TOG array regulator of axonemal microtubules protein 1-like: minibinder variants

The target is TOG array regulator of axonemal microtubules protein 1-like, from Euteleostomi, possibly one domain of the full protein.

Target sequence: MDQELDTTVKVLLHKAGESNTFIREDVDKALRAMVSHVTPARAIVSLINGGQSHLHIAVRRCTAQHLSDVVEFMEPERILSGTKDMADRILPAAAKFAQDSSQETR

Starting binder, 64 residues: SFPDEIVEALFEADKNGAPDSELDKYLDEIVKNGEAVKKVIRLAILQHNAKILRRLAERLKAYQ

Co-folded model of the target and the binder:
Amino acid sequence: MDQELDTTVKVLLHKAGESNTFIREDVDKALRAMVSHVTPARAIVSLINGGQSHLHIAVRRCTAQHLSDVVEFMEPERILSGTKDMADRILPAAAKFAQDSSQETR
Amino acid sequence: SFPDEIVEALFEADKNGAPDSELDKYLDEIVKNGEAVKKVIRLAILQHNAKILRRLAERLKAYQ
């Protein structure tokens, strides 16, 4: 189950890097639908795994946009109640994503 | 508002080269407010700021 989500998210993010604006809107819609059926933590990890820093700027932008949207949707009370999962799993993964992208822009 | 003000102060301090101990002072107040935590995460992701994400994780562990 988890590998199927990760594989599909990776394929969709790759398409976002290769597609024009009209196709990109359909890809974004599919990504939003897929990640909405899992917990925010699972969605964040899947997006990071599928969209780790690539040479394609469009893939990095698409990944960051979807990550930001998932975080925006999270309830603040749930964030504070789940601090171990946030600190031990989610934030380290997001930091790795951010570090890989930062190295490319140097 | 408090979430906007403290988050702005954190990122301004980081931009100006503040040491980790100063950043942690801001983060220790941020971890008490879920909206502030969300804002830091979103901004750090969009700005590709791995250090802020790692410091936030450390302070969340310490808070709990």

The structures and binding effects described here are all computed; they are plausible, but none has been measured.

The first variant, I45V + L46M + L60Y, is built on the starting design, which serves as the reference. In the binder's helix 3, Ile45 packs against target Ala64, Leu67 and Ala94, and Leu46 against Ala64 and Ser68. In helix 4, Leu60 sits on target Thr83 and Met86. Binding strength for the I45V + L46M + L60Y variant seems lower than for the reference in the model, so the reference stays. Val45 trades Ala94 for Phe97, Met46 keeps its contacts, and Tyr60 gains Ala87, Leu91 and a side-chain hydrogen bond to the backbone of Ile79. Nearby, binder Ala50 and Arg54 let go of Ala95. Tyr60 is much bulkier than leucine, which may disturb these neighbors, but the three mutations can't be separated.

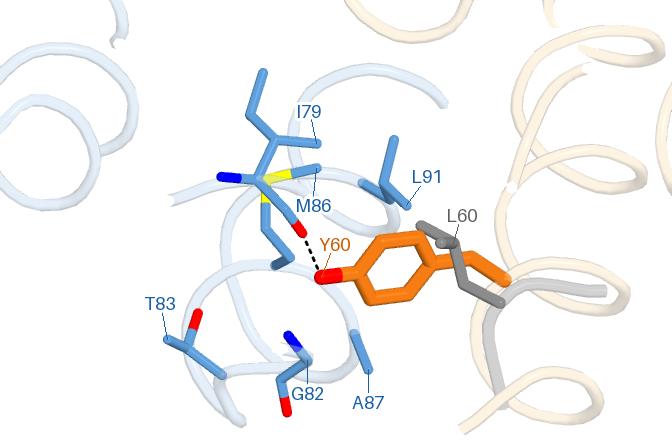
Close-up of L60Y, with the old side chain in gray, the new one in orange and target residues in blue, including Ile79, Met86, Ala87 and Leu91. Here and below, any dashes link polar atoms that lie close in one sampled model; the text counts only contacts that most of the models share.

The next variant is E35K + A50F + L53N. Binder Glu35, in helix 3, rests on target Pro76. In helix 4, Ala50 fits against Ala95, Ala98 and Gln99 of the target, and Leu53 against Ala94 and Ala95. E35K + A50F + L53N is expected to weaken binding severely, and the reference is unchanged. The model no longer places this binder reliably, so there are no new contacts to read. One plausible cause is polar Asn53 replacing a greasy side chain beside two alanines, though the other mutations may matter as much.

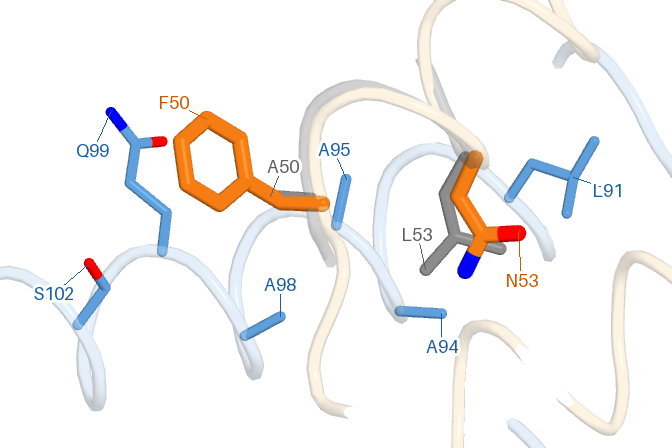
Close-up of A50F and L53N, with target residues Ala94, Ala95, Ala98 and Gln99 among those drawn.

V31E + I41G + A57L changes three helices. Binder Val31, in helix 2, only grazes target Leu80. Ile41, in helix 3, packs against Val71 and Leu91, and Ala57, in helix 4, against Ala87 and Leu91. The computed verdict on V31E + I41G + A57L is greatly reduced binding, and the reference stays. Again the model gives no dependable placement. Glycine has no side chain to fill the space Ile41 occupied, a likely part of the loss, but its share can't be isolated.

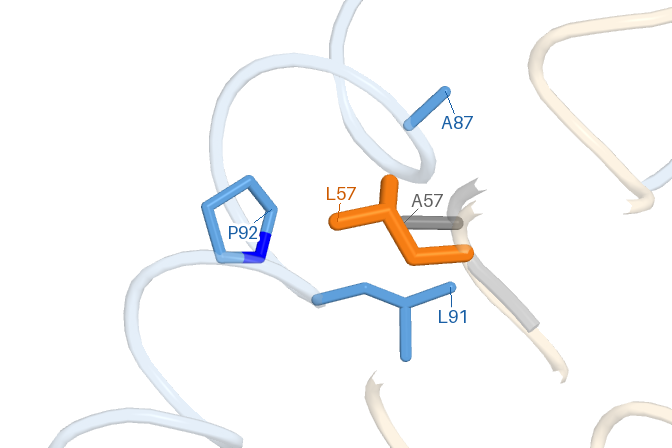
Close-up of A57L, with target residues Ala87, Leu91 and Pro92.

H48P + L60I + K61R starts at the loop before helix 4, where binder His48 packs on target Ser101 and Ser102. Leu60 touches Thr83 and Met86, and Lys61 lies on Ala87 and forms a salt bridge with Asp88. Binding strength for the H48P + L60I + K61R variant seems higher than for the reference, as predicted, so all three mutations carry forward in a new reference. Pro48 adds Ala98, Ile60 swaps Met86 for Ala87, and Arg61 keeps the salt bridge while its side chain gains a hydrogen bond to the backbone of Ala87. Arginine preserves the positive charge that suits Asp88, but the gain belongs to the set.

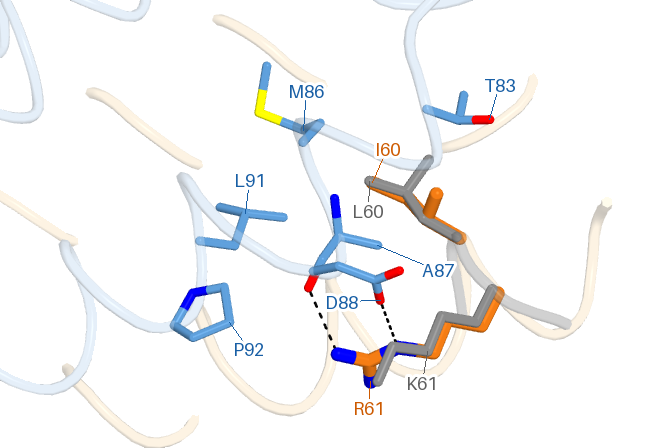
Close-up of L60I and K61R, with target residues Thr83, Met86, Ala87 and Asp88 among those drawn.

On this new reference, E5R + R54N + E58D + Y63H touches one contact residue. Binder Arg54, in helix 4, packs on target Ala95 and hydrogen-bonds to Gln99; Glu5, Glu58 and Tyr63 have no lasting contact with the target. E5R + R54N + E58D + Y63H is expected to leave binding about as it is, and the reference stays. Asn54 merely grazes Ala95 and loses the bond to Gln99, while the other three remain clear of the target. That polar contact probably contributes little.

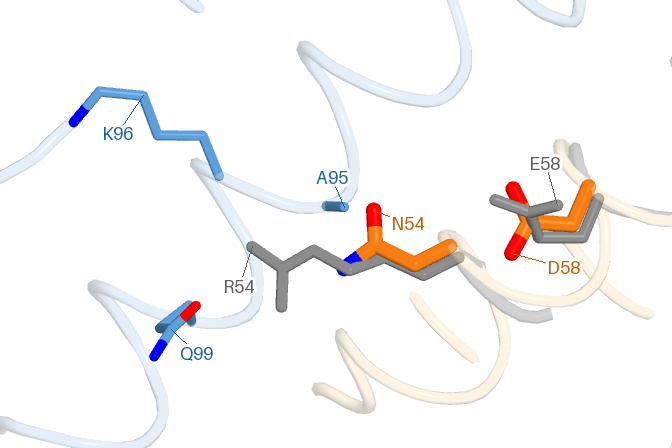
Close-up of R54N and E58D, with target residues Ala95, Lys96 and Gln99.

N33F + R42Q + L53Y + L56F reaches further into the interface. Binder Asn33, in a loop, skims target Leu80. Arg42 packs on Ser68, Val71 and Glu72, with a hydrogen bond to Ser68 and a salt bridge to Glu72. Leu53 packs on Ala94 and Ala95, and Leu56 on Leu91. The computed verdict on N33F + R42Q + L53Y + L56F is greatly reduced binding, so the reference stays. Gln42 keeps hydrogen bonds to Ser68 but not the salt bridge, Tyr53 leaves both alanines for a glancing touch on Leu91, and Phe56 stays on Leu91. Neutral glutamine can't replace the charge facing Glu72, a probable contributor among four mutations.

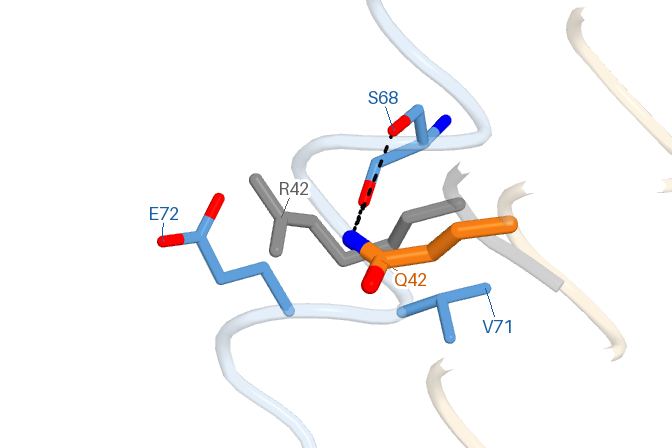
Close-up of R42Q, with target residues Ser68, Val71 and Glu72.

V31L + K32M + P48E combines two helix 2 residues that graze target Leu80, Val31 and Lys32, with Pro48, which packs on Ala98, Ser101 and Ser102. Binding strength for the V31L + K32M + P48E variant seems level with the reference in the predictions, and the reference stays. Leu31 and Met32 still skim Leu80. Glu48 gives up Ala98, keeps both serines and gains a hydrogen bond to Thr105; Ala50 also loses Ala98. The new polar contact may offset the lost packing.

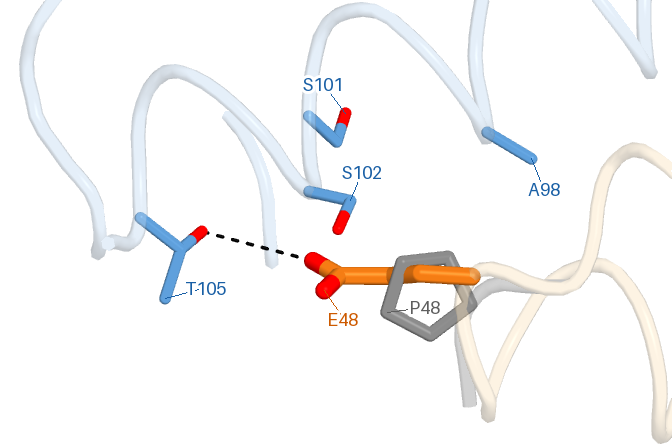
Close-up of P48E, with target residues Ala98, Ser101, Ser102 and Thr105.

In G34Y + N49L + I60M + R61V, binder Gly34 lightly touches target Pro76, Ile79 and Leu80, and Asn49 brushes Ala98. Ile60 packs on Thr83 and Ala87, while Arg61 holds Ala87 and its salt bridge to Asp88. G34Y + N49L + I60M + R61V is expected to weaken binding by a wide margin, leaving the reference in place. The binder shifts on the target: Tyr34 lands on Glu75 and Pro76, Lys38 loses Pro76 and Ile79, and Arg54 loses Ala95. Met60 contacts Thr83 and Met86, and Val61 only skims Ala87. Tyrosine's bulk in place of glycine may cause the shift, though this is not isolated.

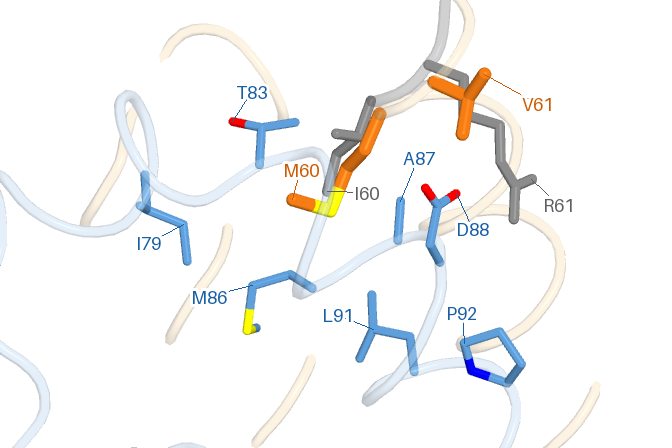
Close-up of I60M and R61V, with target residues Thr83, Met86, Ala87 and Asp88 among those drawn.

N33E + K38L + A44G + L46W centers on helix 3. Binder Lys38 packs along target Val71, Glu72, Met74, Pro76 and Ile79, and its side chain hydrogen-bonds to the backbone of Glu72 and Met74. Leu46 packs on Ala64 and Ser68; Asn33 and Ala44 graze Leu80 and Ala98. The computed verdict on N33E + K38L + A44G + L46W is reduced binding, and the reference stays. Leu38 keeps most of the packing but loses Glu72 and both hydrogen bonds. Trp46 adds Gln65 and a hydrogen bond to Ser68, while Glu33 and Gly44 touch as lightly as before. Leucine's inability to hydrogen-bond through its side chain may outweigh the added contacts.

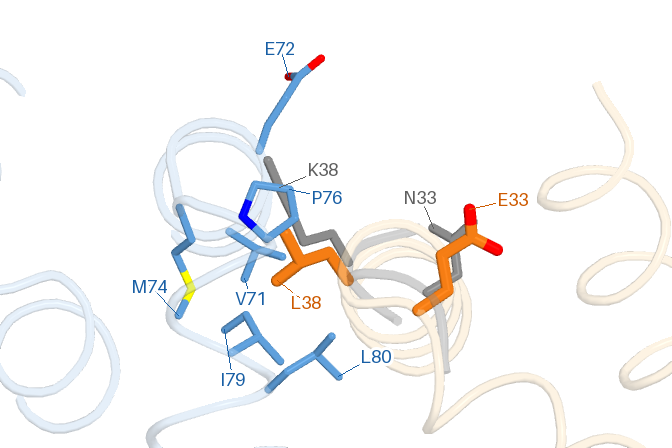
Close-up of K38L and N33E, with target residues Val71, Glu72, Met74 and Leu80 among those drawn.

E5R + N33D + I60L pairs contact-free Glu5 and lightly touching Asn33 with Ile60, which packs on target Thr83 and Ala87. Binding strength for the E5R + N33D + I60L variant seems level with the reference, by prediction, so the reference stays. Leu60 keeps Thr83 but not Ala87, Asp33 still grazes Leu80, and Arg5 reaches nothing. Leucine and isoleucine are similar in size and greasiness, which fits the small effect.

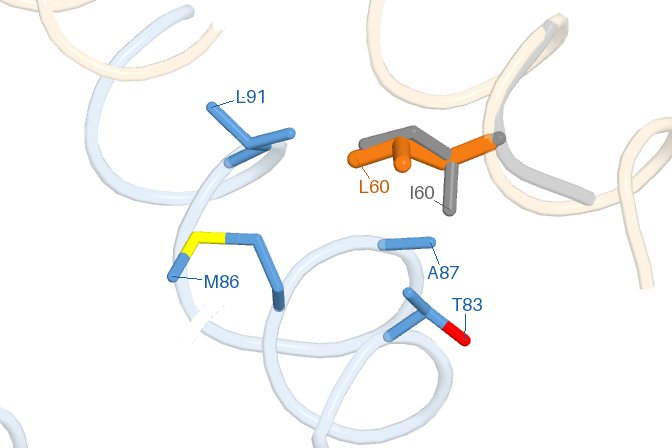
Close-up of I60L, with target residues Thr83, Met86, Ala87 and Leu91.

D4A + K15R + N33D leaves the main interface alone. Binder Asp4 and Lys15, in helix 1, have no lasting target contact, and Asn33 skims Leu80. D4A + K15R + N33D is expected to leave binding about as it is, and the reference stays. Ala4 and Arg15 remain clear of the target, and Asp33 touches Leu80 as lightly as asparagine did. With no firm contact altered, a small effect is unsurprising.

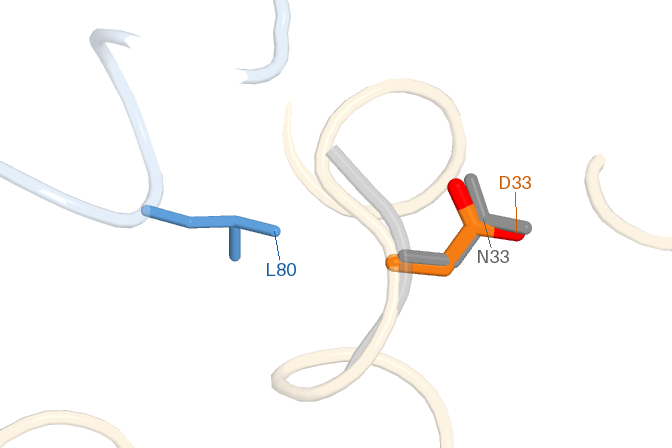
Close-up of N33D, with target residue Leu80.

G34M + K38Y + R54W alters Gly34, which lightly touches target Pro76, Ile79 and Leu80; Lys38, with its long packing surface and two backbone hydrogen bonds; and Arg54, which holds Ala95 and Gln99. The computed verdict on G34M + K38Y + R54W is greatly reduced binding, and the reference stays. Met34 grazes Ile79 and Met86. Tyr38 packs on Val71, Met74, Ile79 and Met86 without the hydrogen bonds, and Trp54 takes Pro92 and Ala95 but drops Gln99. Binder Glu35 also leaves Pro76, and Val37 leaves Ile79. Losing the bonds made by Lys38 is one likely cost, not separable from the rest.

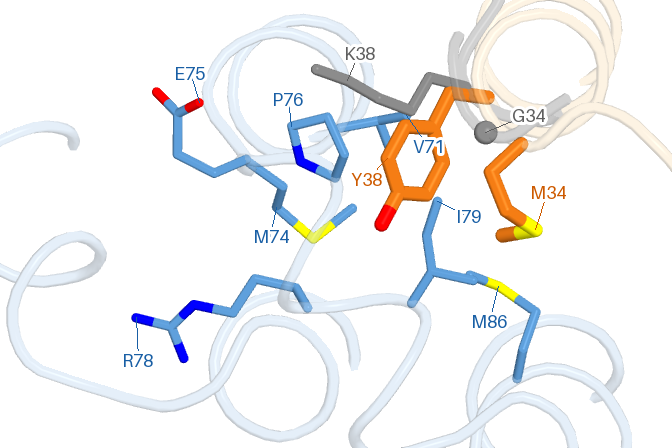
Close-up of K38Y and G34M, with target residues Val71, Met74, Ile79 and Met86 among those drawn.

G34W + K38I + P48V + L56I revisits Gly34 and Lys38, along with Pro48 on target Ala98, Ser101 and Ser102, and Leu56 on Leu91. Binding strength for the G34W + K38I + P48V + L56I variant seems far lower than for the reference in the model, which keeps its place. Trp34 packs on Pro76, but Ile38 retains only Val71. Val48 loses Ser102, and Ile56 barely reaches Leu91. Glu35 and Val37 again lose Pro76 and Ile79. Isoleucine can't supply lysine's hydrogen bonds, which may account for part of the drop.

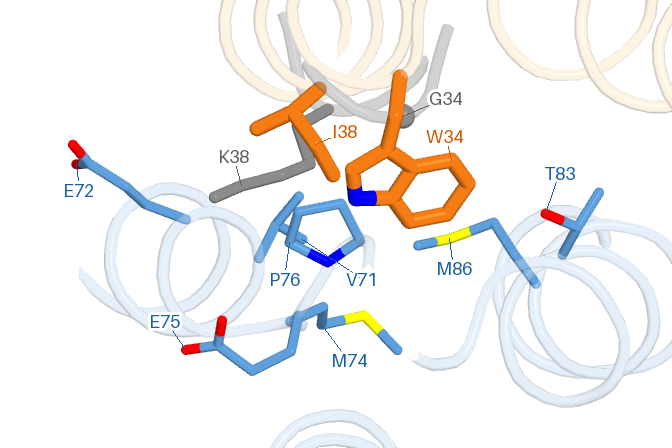
Close-up of K38I and G34W, with target residues Val71, Glu72, Met74 and Pro76 among those drawn.

A50M + R54W + I60N stays within helix 4. Binder Ala50 packs on target Ala95, Ala98 and Gln99, Arg54 on Ala95 with its hydrogen bond to Gln99, and Ile60 on Thr83 and Ala87. A50M + R54W + I60N is expected to weaken binding severely, and the reference stays. Met50 keeps all three contacts, and Trp54 adds Pro92 but loses the hydrogen bond. Asn60 only brushes Thr83, Met86 and Ala87, and Ala57 loses Ala87. Asparagine is a poor match for this mostly greasy patch, a plausible but unisolated cause.

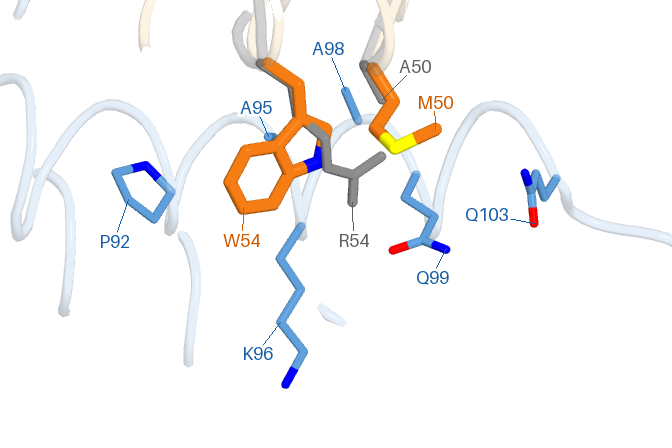
Close-up of A50M and R54W, with target residues Pro92, Ala95, Ala98 and Gln99 among those drawn.

E35W + A50Q + A57D + I60T changes four contact residues: binder Glu35 on target Pro76, Ala50 on Ala95, Ala98 and Gln99, Ala57 on Ala87 and Leu91, and Ile60 on Thr83 and Ala87. The computed verdict on E35W + A50Q + A57D + I60T is greatly reduced binding, so the reference stays. Trp35 still meets Pro76. Gln50 loses Ala98 but hydrogen-bonds to Gln99, while Arg54 loses both its contacts. Asp57 and Thr60 each let go of Ala87. A charged aspartate beside Ala87 and Leu91 is probably unfavorable, though its share is unknown.

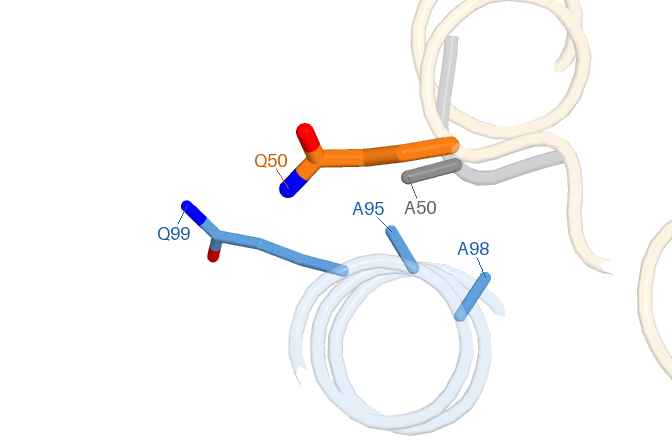
Close-up of A50Q, with target residues Ala95, Ala98 and Gln99.

E35K + A44S + R61Y involves binder Glu35 on target Pro76, Ala44 grazing Ala98, and Arg61, which packs on Ala87, hydrogen-bonds to its backbone and forms a salt bridge with Asp88. Binding strength for the E35K + A44S + R61Y variant seems lower than for the reference, as predicted, and the reference stays. Lys35 and Ser44 keep the old contacts, but Tyr61 retains only the packing on Ala87. Tyrosine carries no positive charge for Asp88, the clearest loss among the three.

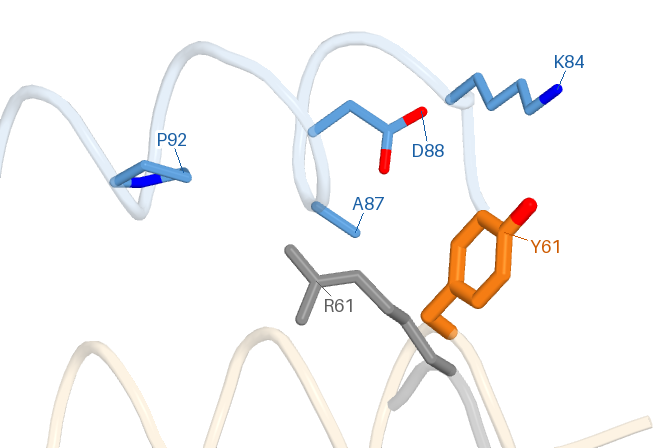
Close-up of R61Y, with target residues Lys84, Ala87, Asp88 and Pro92.

N33D + P48L + R54L + I60L takes in Asn33 near target Leu80, Pro48 on Ala98, Ser101 and Ser102, Arg54 on Ala95 and Gln99, and Ile60 on Thr83 and Ala87. N33D + P48L + R54L + I60L is expected to leave binding about as it is, and the reference stays. Leu48 keeps all of proline's contacts, Leu54 keeps Ala95 without the hydrogen bond, and Leu60 keeps Thr83. Asp33 still skims Leu80, and Ala50 loses Ala98. The retained greasy packing may explain why so little changes.

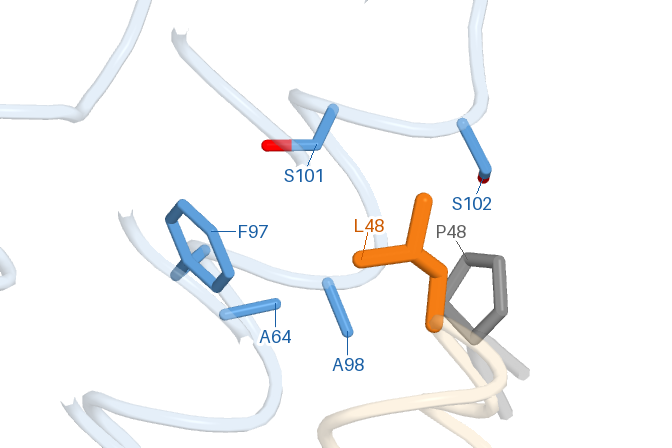
Close-up of P48L, with target residues Ala98, Ser101 and Ser102 among those drawn.

N33D + V37A + K39L + I60L includes two new positions in helix 3: binder Val37, which packs on target Ile79, and Lys39, which has no lasting contact. Asn33 and Ile60 sit as before. The computed verdict on N33D + V37A + K39L + I60L is improved binding, and all four mutations carry forward in a new reference. Ala37 only grazes Ile79 and Leu80, Leu39 still touches nothing, Asp33 skims Leu80, and Leu60 packs on Ala87. These contacts don't explain the gain. N33D and I60L came out level earlier alongside E5R, so V37A, K39L or the combination looks more likely to matter.

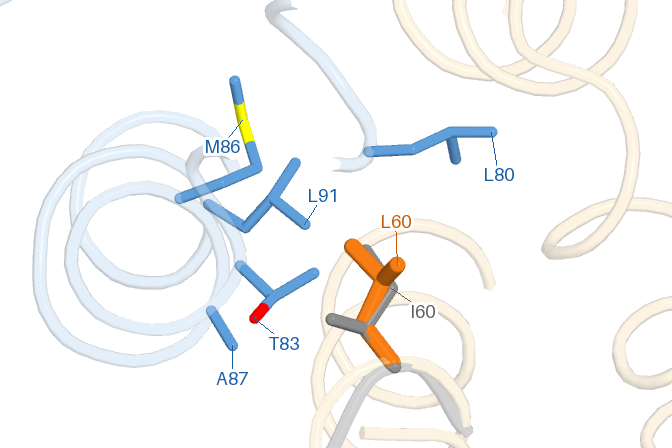
Close-up of I60L, with target residues Leu80, Thr83, Met86 and Ala87 among those drawn.

E5R + V7A + Y63H is made on that newer reference. Binder Glu5 and Val7, in helix 1, and Tyr63, near the end of helix 4, have no lasting contact with the target. Binding strength for the E5R + V7A + Y63H variant seems level with the reference in the predictions, and the reference stays. The replacements also stay clear of the target, though Ile45 picks up Ala94. Changes this far from the interface would be expected to have little direct effect.

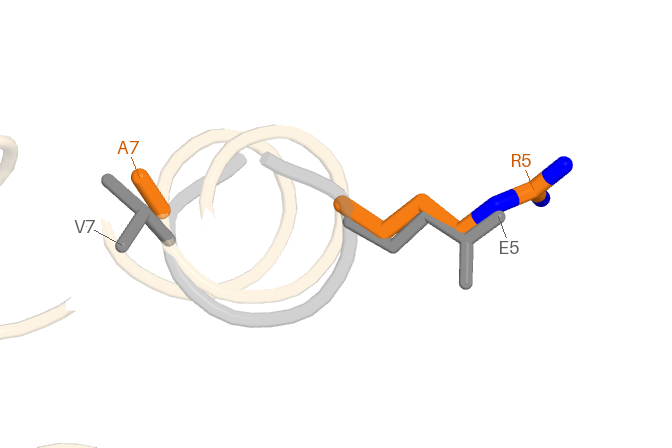
Close-up of E5R and V7A, with no target residue near enough to be drawn.

The overall best is therefore the N33D + V37A + K39L + I60L variant, predicted to bind better than the starting design. It differs from the start by N33D, V37A, K39L, H48P and K61R; position 60 is leucine again.

Final binder: SFPDEIVEALFEADKNGAPDSELDKYLDEIVKDGEAAKLVIRLAILQPNAKILRRLAERLRAYQ

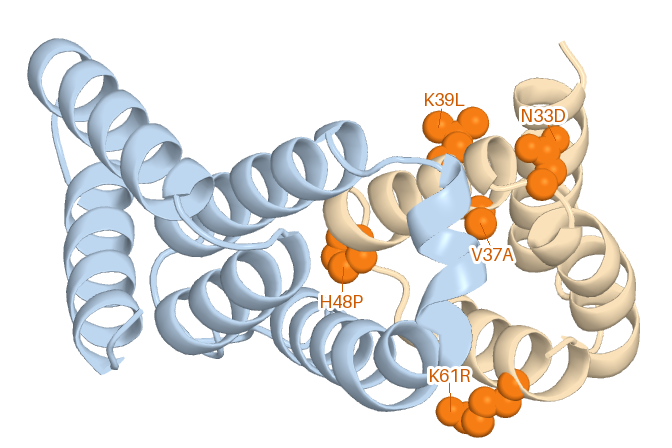
The whole final complex, with the target in pale blue, the binder in pale orange and the side chains that differ from the start as orange spheres.

What this target wants, as far as the predictions show, is a greasy two-helix face with positive charge at its edges. Binder Ile41, Ile45, Leu53, Leu56 and Ala57 line target Ala64, Leu67, Val71, Ala87, Leu91, Ala94 and Ala95, and every variant that changes one of them is predicted to be worse. Position 60 favors leucine or isoleucine; tyrosine, methionine, asparagine and threonine appear only in weaker variants.

Lys38, Arg42 and Arg61 supply the polar contacts. The predictions favor a lysine at 38 to reach the backbone of Glu72 and Met74, an arginine at 42 for Glu72, and a positive charge at 61 for Asp88. Uncharged replacements at these positions always come with a predicted loss, though never as single mutations.

Small residues look safest at Gly34, Ala50 and Ala57, since every larger side chain tried there falls in a much weaker variant. Position 48 is more forgiving: proline is in the best design, and glutamate and leucine come out level, while valine appears only in a poor combination. Position 54 tolerates asparagine and leucine, but tryptophan is best avoided. The benefit of V37A and K39L remains unexplained, and testing each alone would be the most informative next step.